# Antibody swaps against a bacterial cytoplasmic protein

The target is a bacterial cytoplasmic protein.

Target sequence: MHVISKQPFSEAVKKYPNDRQSIMDTYNVLRRGSFSSPSELRIVFPSLDNFKHKKRWWAIDIGGNNLRLIAAIQFVHQHVYVKHIVTHAEYDRLNSRYLKGEL

Starting antibody Fv: VH: EVQLVQSGAEVKKPGASVKVSCKASGYTFTNHLIHWVRQAPGQGLEWIGGIFPRDGYTKYRRKFQGRVTMTADTSTSTVYMELSSLRSEDTAVYYCTRQELIGFIAFLGYWGQGTLVTVSS VL: DVQVTQSPSSLSASVGDRVTITCRSSQSVTLYLGLNSLSWYLHKPGKAPQLLIYGVSNRASGVPDRFSGSGSGTDFTLTISSLQPEDFATYYCLQTGLTSATFGQGTKVEIK

This is the structural model for those sequences.
Amino acid sequence: MHVISKQPFSEAVKKYPNDRQSIMDTYNVLRRGSFSSPSELRIVFPSLDNFKHKKRWWAIDIGGNNLRLIAAIQFVHQHVYVKHIVTHAEYDRLNSRYLKGEL
Amino acid sequence: EVQLVQSGAEVKKPGASVKVSCKASGYTFTNHLIHWVRQAPGQGLEWIGGIFPRDGYTKYRRKFQGRVTMTADTSTSTVYMELSSLRSEDTAVYYCTRQELIGFIAFLGYWGQGTLVTVSS
Amino acid sequence: DVQVTQSPSSLSASVGDRVTITCRSSQSVTLYLGLNSLSWYLHKPGKAPQLLIYGVSNRASGVPDRFSGSGSGTDFTLTISSLQPEDFATYYCLQTGLTSATFGQGTKVEIK
Repeated sequence: MHVISKQPFSEAVKKYPNDRQSIMDTYNVLRRGSFSSPSELRIVFPSLDNFKHKKRWWAIDIGGNNLRLIAAIQFVHQHVYVKHIVTHAEYDRLNSRYLKGEL
Repeated sequence: EVQLVQSGAEVKKPGASVKVSCKASGYTFTNHLIHWVRQAPGQGLEWIGGIFPRDGYTKYRRKFQGRVTMTADTSTSTVYMELSSLRSEDTAVYYCTRQELIGFIAFLGYWGQGTLVTVSS
Repeated sequence: DVQVTQSPSSLSASVGDRVTITCRSSQSVTLYLGLNSLSWYLHKPGKAPQLLIYGVSNRASGVPDRFSGSGSGTDFTLTISSLQPEDFATYYCLQTGLTSATFGQGTKVEIK
């Protein structure tokens, strides 16, 4: 799929160096793979779940339980718009901010 | 201990249908593709199709499209393969197998014991 | 559809021989994570197939180190460095996509 952009992954590698391999593997699977539905994507990312605050936004775990990727995904067009790469603690705070309409 | 336990051998007449079951245990049933593979006497291994039990997503080899239906029952952790309009060339041992992922590398690591289906008049 | 061709279809060998089986895929198996993978299986009559090699060259748990896999692109090789009595079987390569799979036609390794 076309991943827009690589920069959030590069920034995440700098911020979370212990998860470098998992971050880059996630980027490369999304970039090189072709996934026509949530079902197909969930086969390689079993943690795939809807992001409840935004339609067509999804969350994927990186490095087991270390990080979460949040992205808008257009399966028909094969586009991934990366919004956040955060710890699970930061994810909980993001959920609160989205619920309040601050994001 | 991942286990895949299949239903027993079946004898069918041409034109009938057969439904083979595969009960999974020892893992999260909804997280793995289950594939079906057969071997007819004197023939090689042949992939039939696969199912993702989480939502019932299926993909079939073109040869079997229209004759095969795969289903999953998450309450019993069981997948089913139904093959209709049986012919003598459908006589085979049918295997269920779980797709593994290690580092996003897919392969078939766990296999059921096989189910012999005999189609004869 | 992906086509996978093994060579030879059968071979005769003695215990201690080096055995080489080749697999060619109509689709390139180059480093696409989860898209195209190649694996090797052993199959004996009356038993389920057994995984030997996954991801071109990774030996499955409990598989003896006389089994090795290699290759890239469309061409892959399974090598048995010193054939043992228990290795007389039919060998299959498998090309897997995300949701699909294609077996080679098999290579029967027989005692000479």

All structures and outcomes here come from computation, and none has been measured.

## Heavy-chain CDR-H2 and CDR-H1

What verdict would you give H:Asp55Tyr in CDR-H2? (H: and L: mark the antibody's heavy and light chains, each numbered sequentially; target residues have no prefix.) Strongly unfavourable: predicted binding falls far below that of the parent sequence, the best design so far. The aspartate hydrogen-bonds to Ser39. Tyrosine may be too bulky to replace it, but the variant cannot be placed reliably.

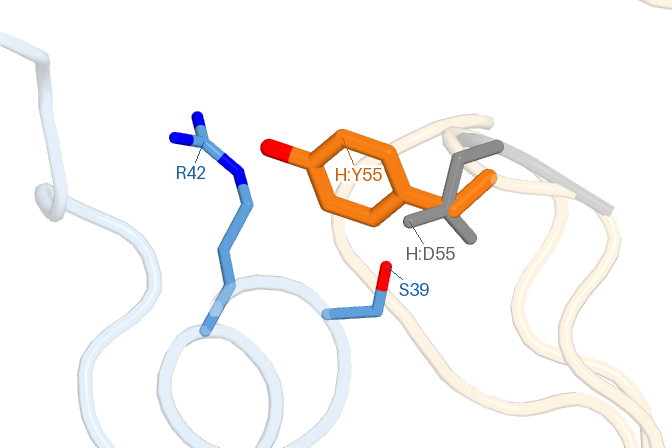
H:Asp55Tyr near Ser39 and Arg42, with the old side chain gray, the new one orange and target residues blue. The close-ups each come from a single predicted structure, whose polar contacts are dashed; a bond that most other predictions lack is treated as absent in the text.

Is the H:Leu33Tyr version, altered in CDR-H1, a better binder than the parent sequence? No, it is predicted to be poorer. Both side chains rest against Ile43, but H:Phe52 loses Ile43 and L:Leu98 loses Glu40. The larger ring may crowd its neighbours, outweighing a new salt bridge between H:Asp55 and Arg42.

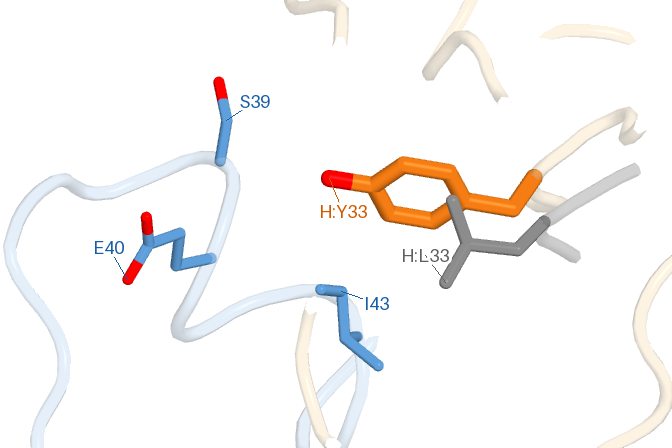
H:Leu33Tyr with Ser39, Glu40 and Ile43.

Does the CDR-H2 variant H:Arg54Lys hold the target as well as before? Yes, about as well in the prediction. Lysine still lies against Arg42, avoids the close approach of like charges and hydrogen-bonds to the Pro46 backbone. H:Asp55 also gains a salt bridge to Arg42, yet no clear advantage follows.

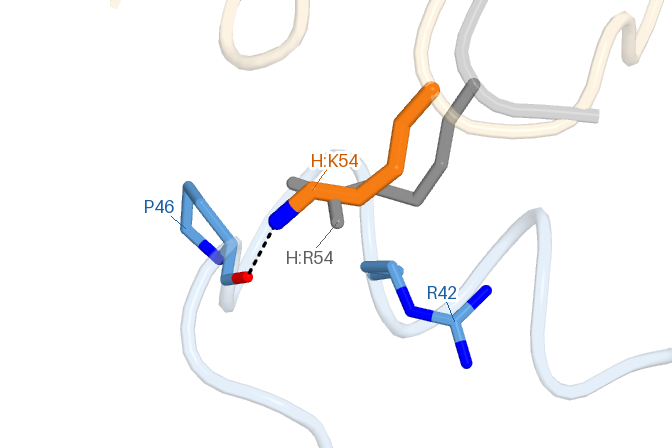
H:Arg54Lys with Arg42 and Pro46.

Is the interaction likely to be reinforced by H:Phe52Arg in CDR-H2? No, it is predicted to be severely undermined. Phenylalanine covers Arg42 and Ile43, whereas the variant has no dependable bound structure. Trading a nonpolar ring for a positive charge beside Arg42 is a plausible cause.

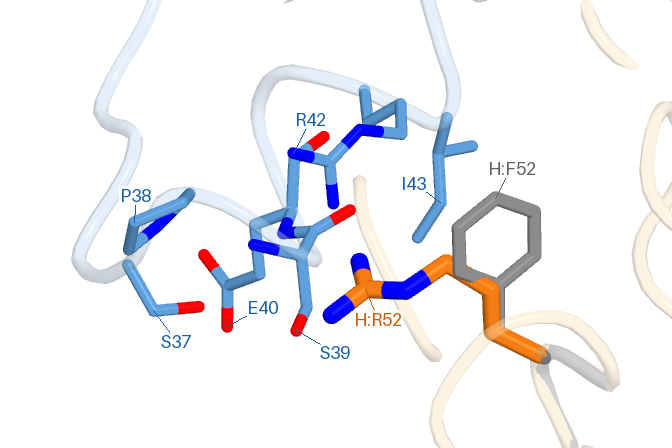
H:Phe52Arg laid onto the earlier design's pose, with target residues including Arg42 and Ile43.

Would H:Arg54Gln be preferred over the parent sequence? No, neither is predicted to bind better. Glutamine replaces the like-charge pairing with a hydrogen bond to Arg42, and H:Asp55 gains its salt bridge, but H:Asn31 loses Pro46. A positive charge at H:54 seems dispensable in this background.

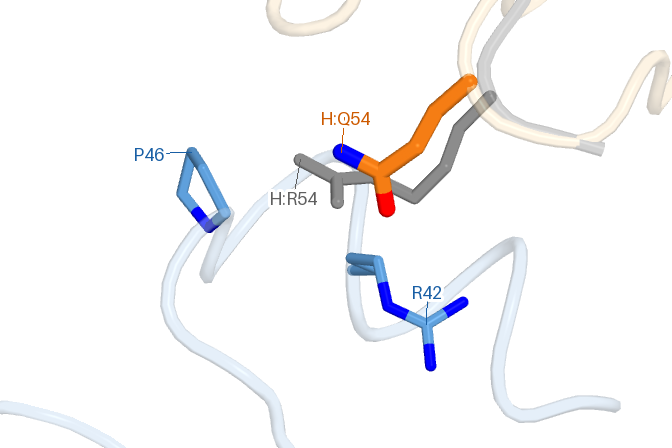
H:Arg54Gln with Arg42 and Pro46.

## Around target Ser39 and Glu40

How does L:Leu98Thr in CDR-L3 stack up against the parent sequence? Roughly level in predicted binding. Leucine touches Phe35 and Glu40, while the shorter threonine keeps only Phe35, suggesting that this contact with Glu40 adds little.

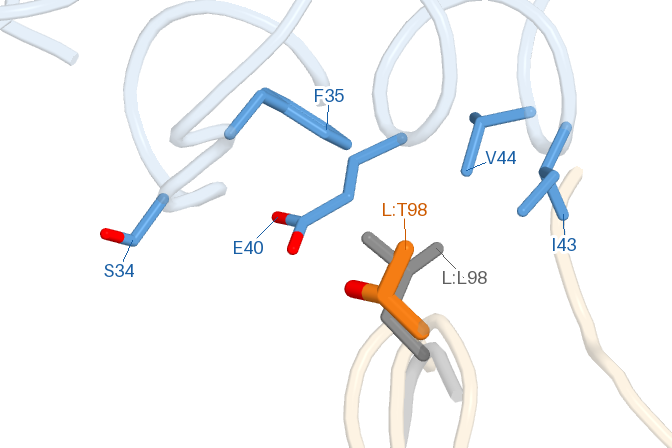
L:Leu98Thr with target residues including Phe35 and Glu40.

What is your verdict on H:Tyr57Arg in CDR-H2? Unfavourable: computed binding drops sharply. Tyrosine lies across Ser39 and Glu40 and hydrogen-bonds to the latter. Arginine could in principle pair with that glutamate, but no reliable placement emerges, so the ring's shape may matter more than complementary charge.

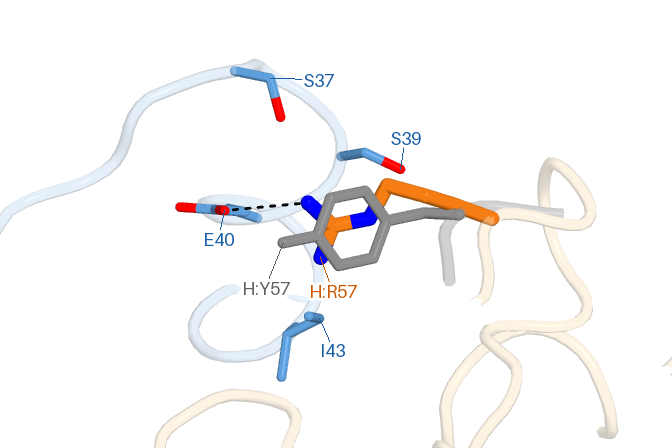
H:Tyr57Arg with Ser37, Ser39, Glu40 and Ile43.

Does H:Asp55Thr make a better binder? No, a far poorer one is predicted, with no trustworthy bound arrangement. Since small threonine and large tyrosine both fare badly, bulk alone is an unlikely explanation. The site probably favours aspartate's carboxylate, which bonds to Ser39 near the positive Arg42.

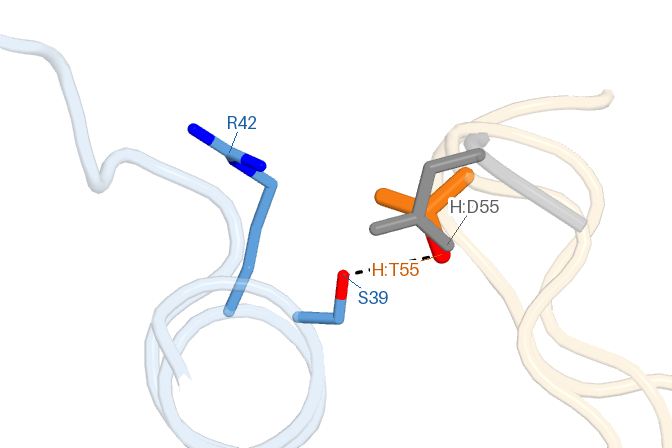
H:Asp55Thr with Ser39 and Arg42.

## CDR-H3 and CDR-L1

Does the CDR-H3 variant H:Gly103Arg hold on as well as before? Yes, and it is predicted to hold better, so it becomes the parent sequence. Neither residue touches the target steadily in this round. H:Asp55 gains its salt bridge to Arg42, but that also happens in swaps that bring no benefit, so the contacts leave this gain unexplained.

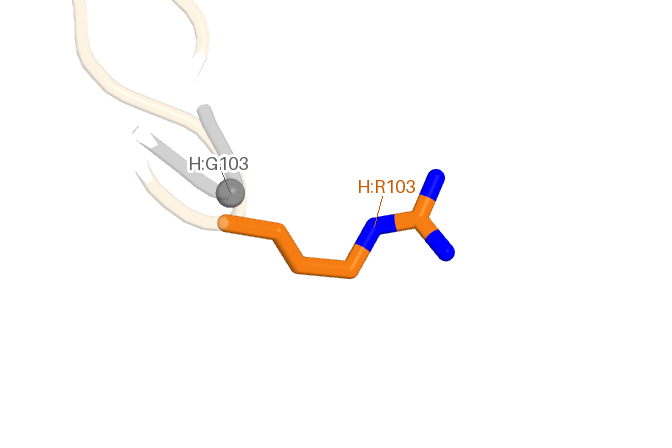
H:Gly103Arg, with no target residue close enough to draw.

Is H:Phe104Ile, next along the loop, likely to reinforce the interaction? No, it is expected to undermine it. Phenylalanine spans Asp25, Val29, Val44 and Phe45, while isoleucine reaches only the valines, and H:Leu101 loses Val44. New light-chain contacts apparently cannot replace the ring's coverage of this largely nonpolar patch.

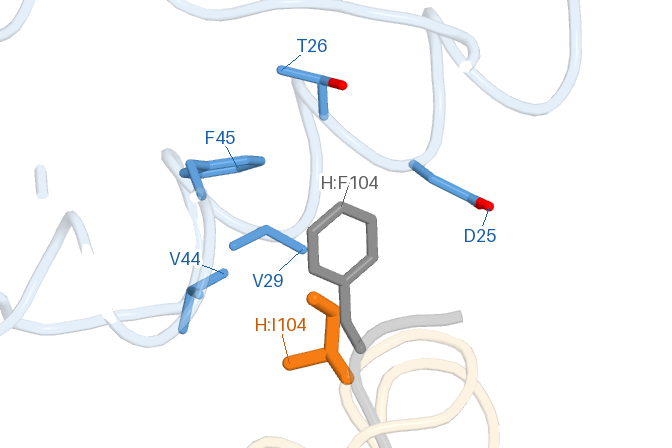
H:Phe104Ile with Asp25, Thr26, Val29, Val44 and Phe45.

Would L:Leu33Met in CDR-L1 be preferred for engaging the target? No, neither version has a predicted edge. Leucine sits against Val29 and Arg32, whereas methionine only grazes Val29. Close packing here appears to contribute little.

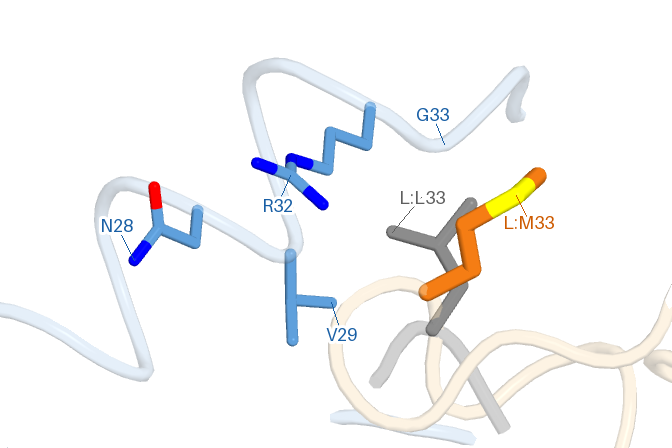
L:Leu33Met with Asn28, Val29, Arg32 and Gly33.

## CDR-H1 beside target Ile43 and Pro46

How does H:Leu33Val compare with the parent sequence? About level in modelled binding. Valine preserves leucine's contact with Ile43. Taken with the tyrosine result, this suggests that a modest aliphatic side chain suits the position better than a large ring.

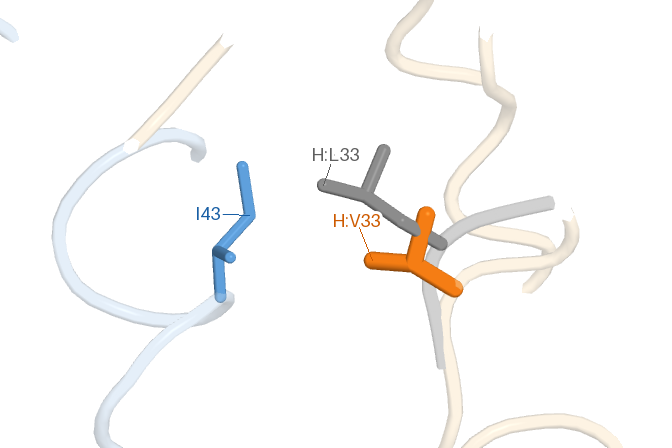
H:Leu33Val with Ile43.

How would you judge H:Asn31Arg in the same loop? Favourable: predicted binding rises, and the swap joins H:Gly103Arg in the parent sequence. Arginine keeps asparagine's contact with Pro46 and extends to Ser47. H:Arg54 gains a hydrogen bond to the Leu48 backbone and a salt bridge with Asp49, although H:Leu33 loses Ile43. Broader engagement of this target loop may explain the gain.

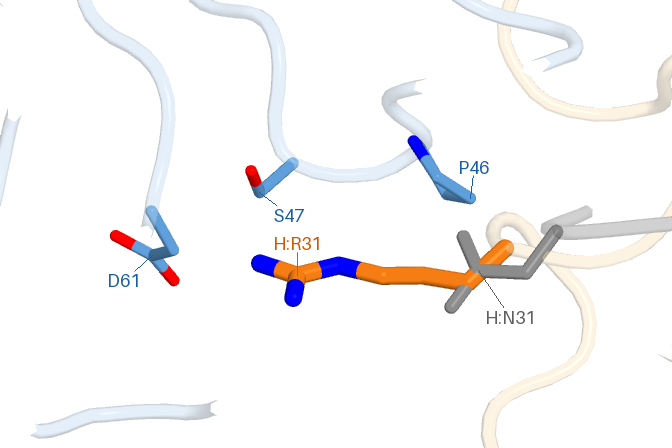
H:Asn31Arg with Pro46, Ser47 and Asp61.

## CDR-H3 beside target Asp25 and Val44

Is the H:Arg103Lys version a better binder? No, it is computed to be poorer. In the current parent sequence, H:Arg103 touches Gln21 and forms a salt bridge with Asp25. Lysine keeps the charge but makes no lasting contact, and H:Arg31 loses Pro46 and Ser47. Arginine's longer reach and broad guanidinium group probably matter.

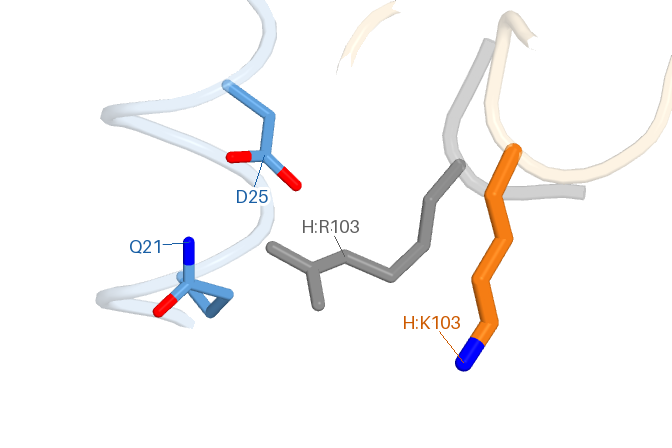
H:Arg103Lys with Gln21 and Asp25.

Does H:Leu101Phe keep as firm a hold on the target? No, its predicted hold is weaker. Leucine meets Val44 and Pro46, while phenylalanine meets Ile43 and Val44. Despite gains for H:Leu33 and H:Tyr57, H:Arg31 loses Ser47, H:Phe52 loses Pro46 and H:Arg54 loses its bond to Leu48. The ring may shift the antibody off that loop.

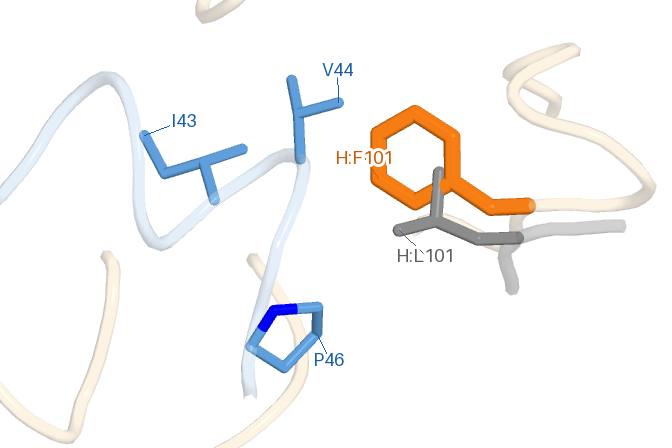
H:Leu101Phe with Ile43, Val44 and Pro46.

Is H:Arg103Tyr likely to strengthen the interaction? No, it is predicted to weaken it greatly. The Gln21 contact and Asp25 salt bridge disappear, tyrosine finds no steady partner, and H:Arg31 again loses Pro46 and Ser47. Lacking the positive charge as well may be why tyrosine costs more than lysine.

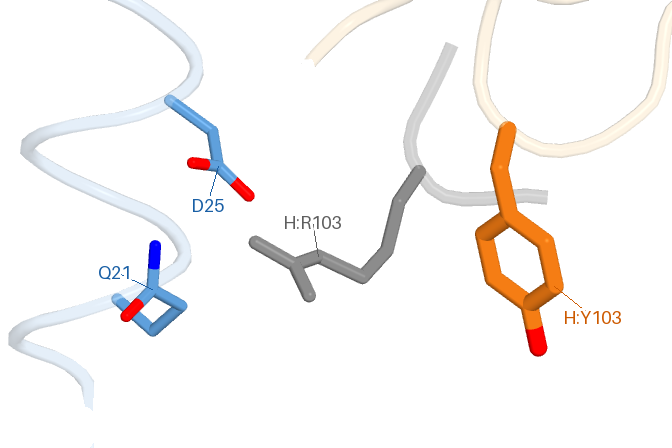
H:Arg103Tyr with Gln21 and Asp25.

## CDR-H1 and CDR-L1

Would you prefer H:Arg31Met to the parent sequence? No, predicted binding is similar, and arginine stays. Methionine keeps Pro46 but loses Ser47, while H:Leu33 regains Ile43. Neither the charge nor the Ser47 contact seems essential, and a long side chain may be enough.

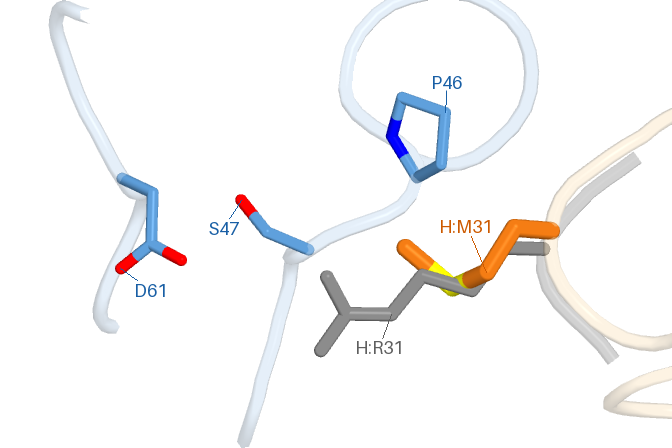
H:Arg31Met with Pro46, Ser47 and Asp61.

Where does L:Leu33Tyr stand against the parent sequence? Roughly level in computed binding, so leucine stays. Leucine now touches only Val29, whereas tyrosine also reaches Asp25, Asn28 and Arg32 and hydrogen-bonds to Asn28. The wider contact brings no clear benefit, just as methionine's looser fit brings no clear cost.

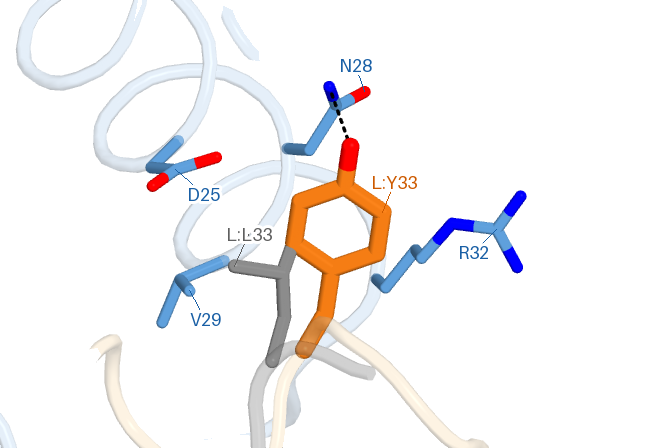
L:Leu33Tyr with Asp25, Asn28, Val29 and Arg32.

## The whole interface

The best design in the series carries H:Asn31Arg/H:Gly103Arg. It is predicted to bind far better than the starting antibody, and its interface is modelled with confidence.

Its sequence: VH: EVQLVQSGAEVKKPGASVKVSCKASGYTFTRHLIHWVRQAPGQGLEWIGGIFPRDGYTKYRRKFQGRVTMTADTSTSTVYMELSSLRSEDTAVYYCTRQELIRFIAFLGYWGQGTLVTVSS VL: DVQVTQSPSSLSASVGDRVTITCRSSQSVTLYLGLNSLSWYLHKPGKAPQLLIYGVSNRASGVPDRFSGSGSGTDFTLTISSLQPEDFATYYCLQTGLTSATFGQGTKVEIK

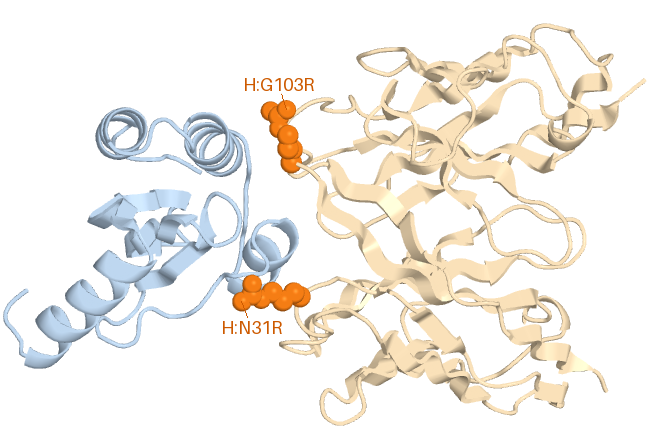
The whole final complex, with the target pale blue, the binder pale orange and the side chains that differ from the start as orange spheres.

Along the target helix from Ser39 to Val44, the predictions favour aromatic rings at H:52 and H:57, with aspartate at H:55 to engage Ser39 and Arg42. In CDR-H3 they favour leucine at H:101 against Val44 and Pro46, arginine at H:103 facing Asp25, and phenylalanine at H:104 over Val29, Val44 and Phe45. A long side chain at H:31, arginine or methionine, suits the loop around Pro46.

H:54, L:33 and L:98 tolerate the swaps tried, although H:54 is varied only before it engages Asp49. The largest predicted penalties come from replacing H:Asp55, putting arginine at H:52 or H:57, or putting tyrosine at H:103. The predictions also argue against large rings at H:33 and H:101, lysine at H:103 and isoleucine at H:104.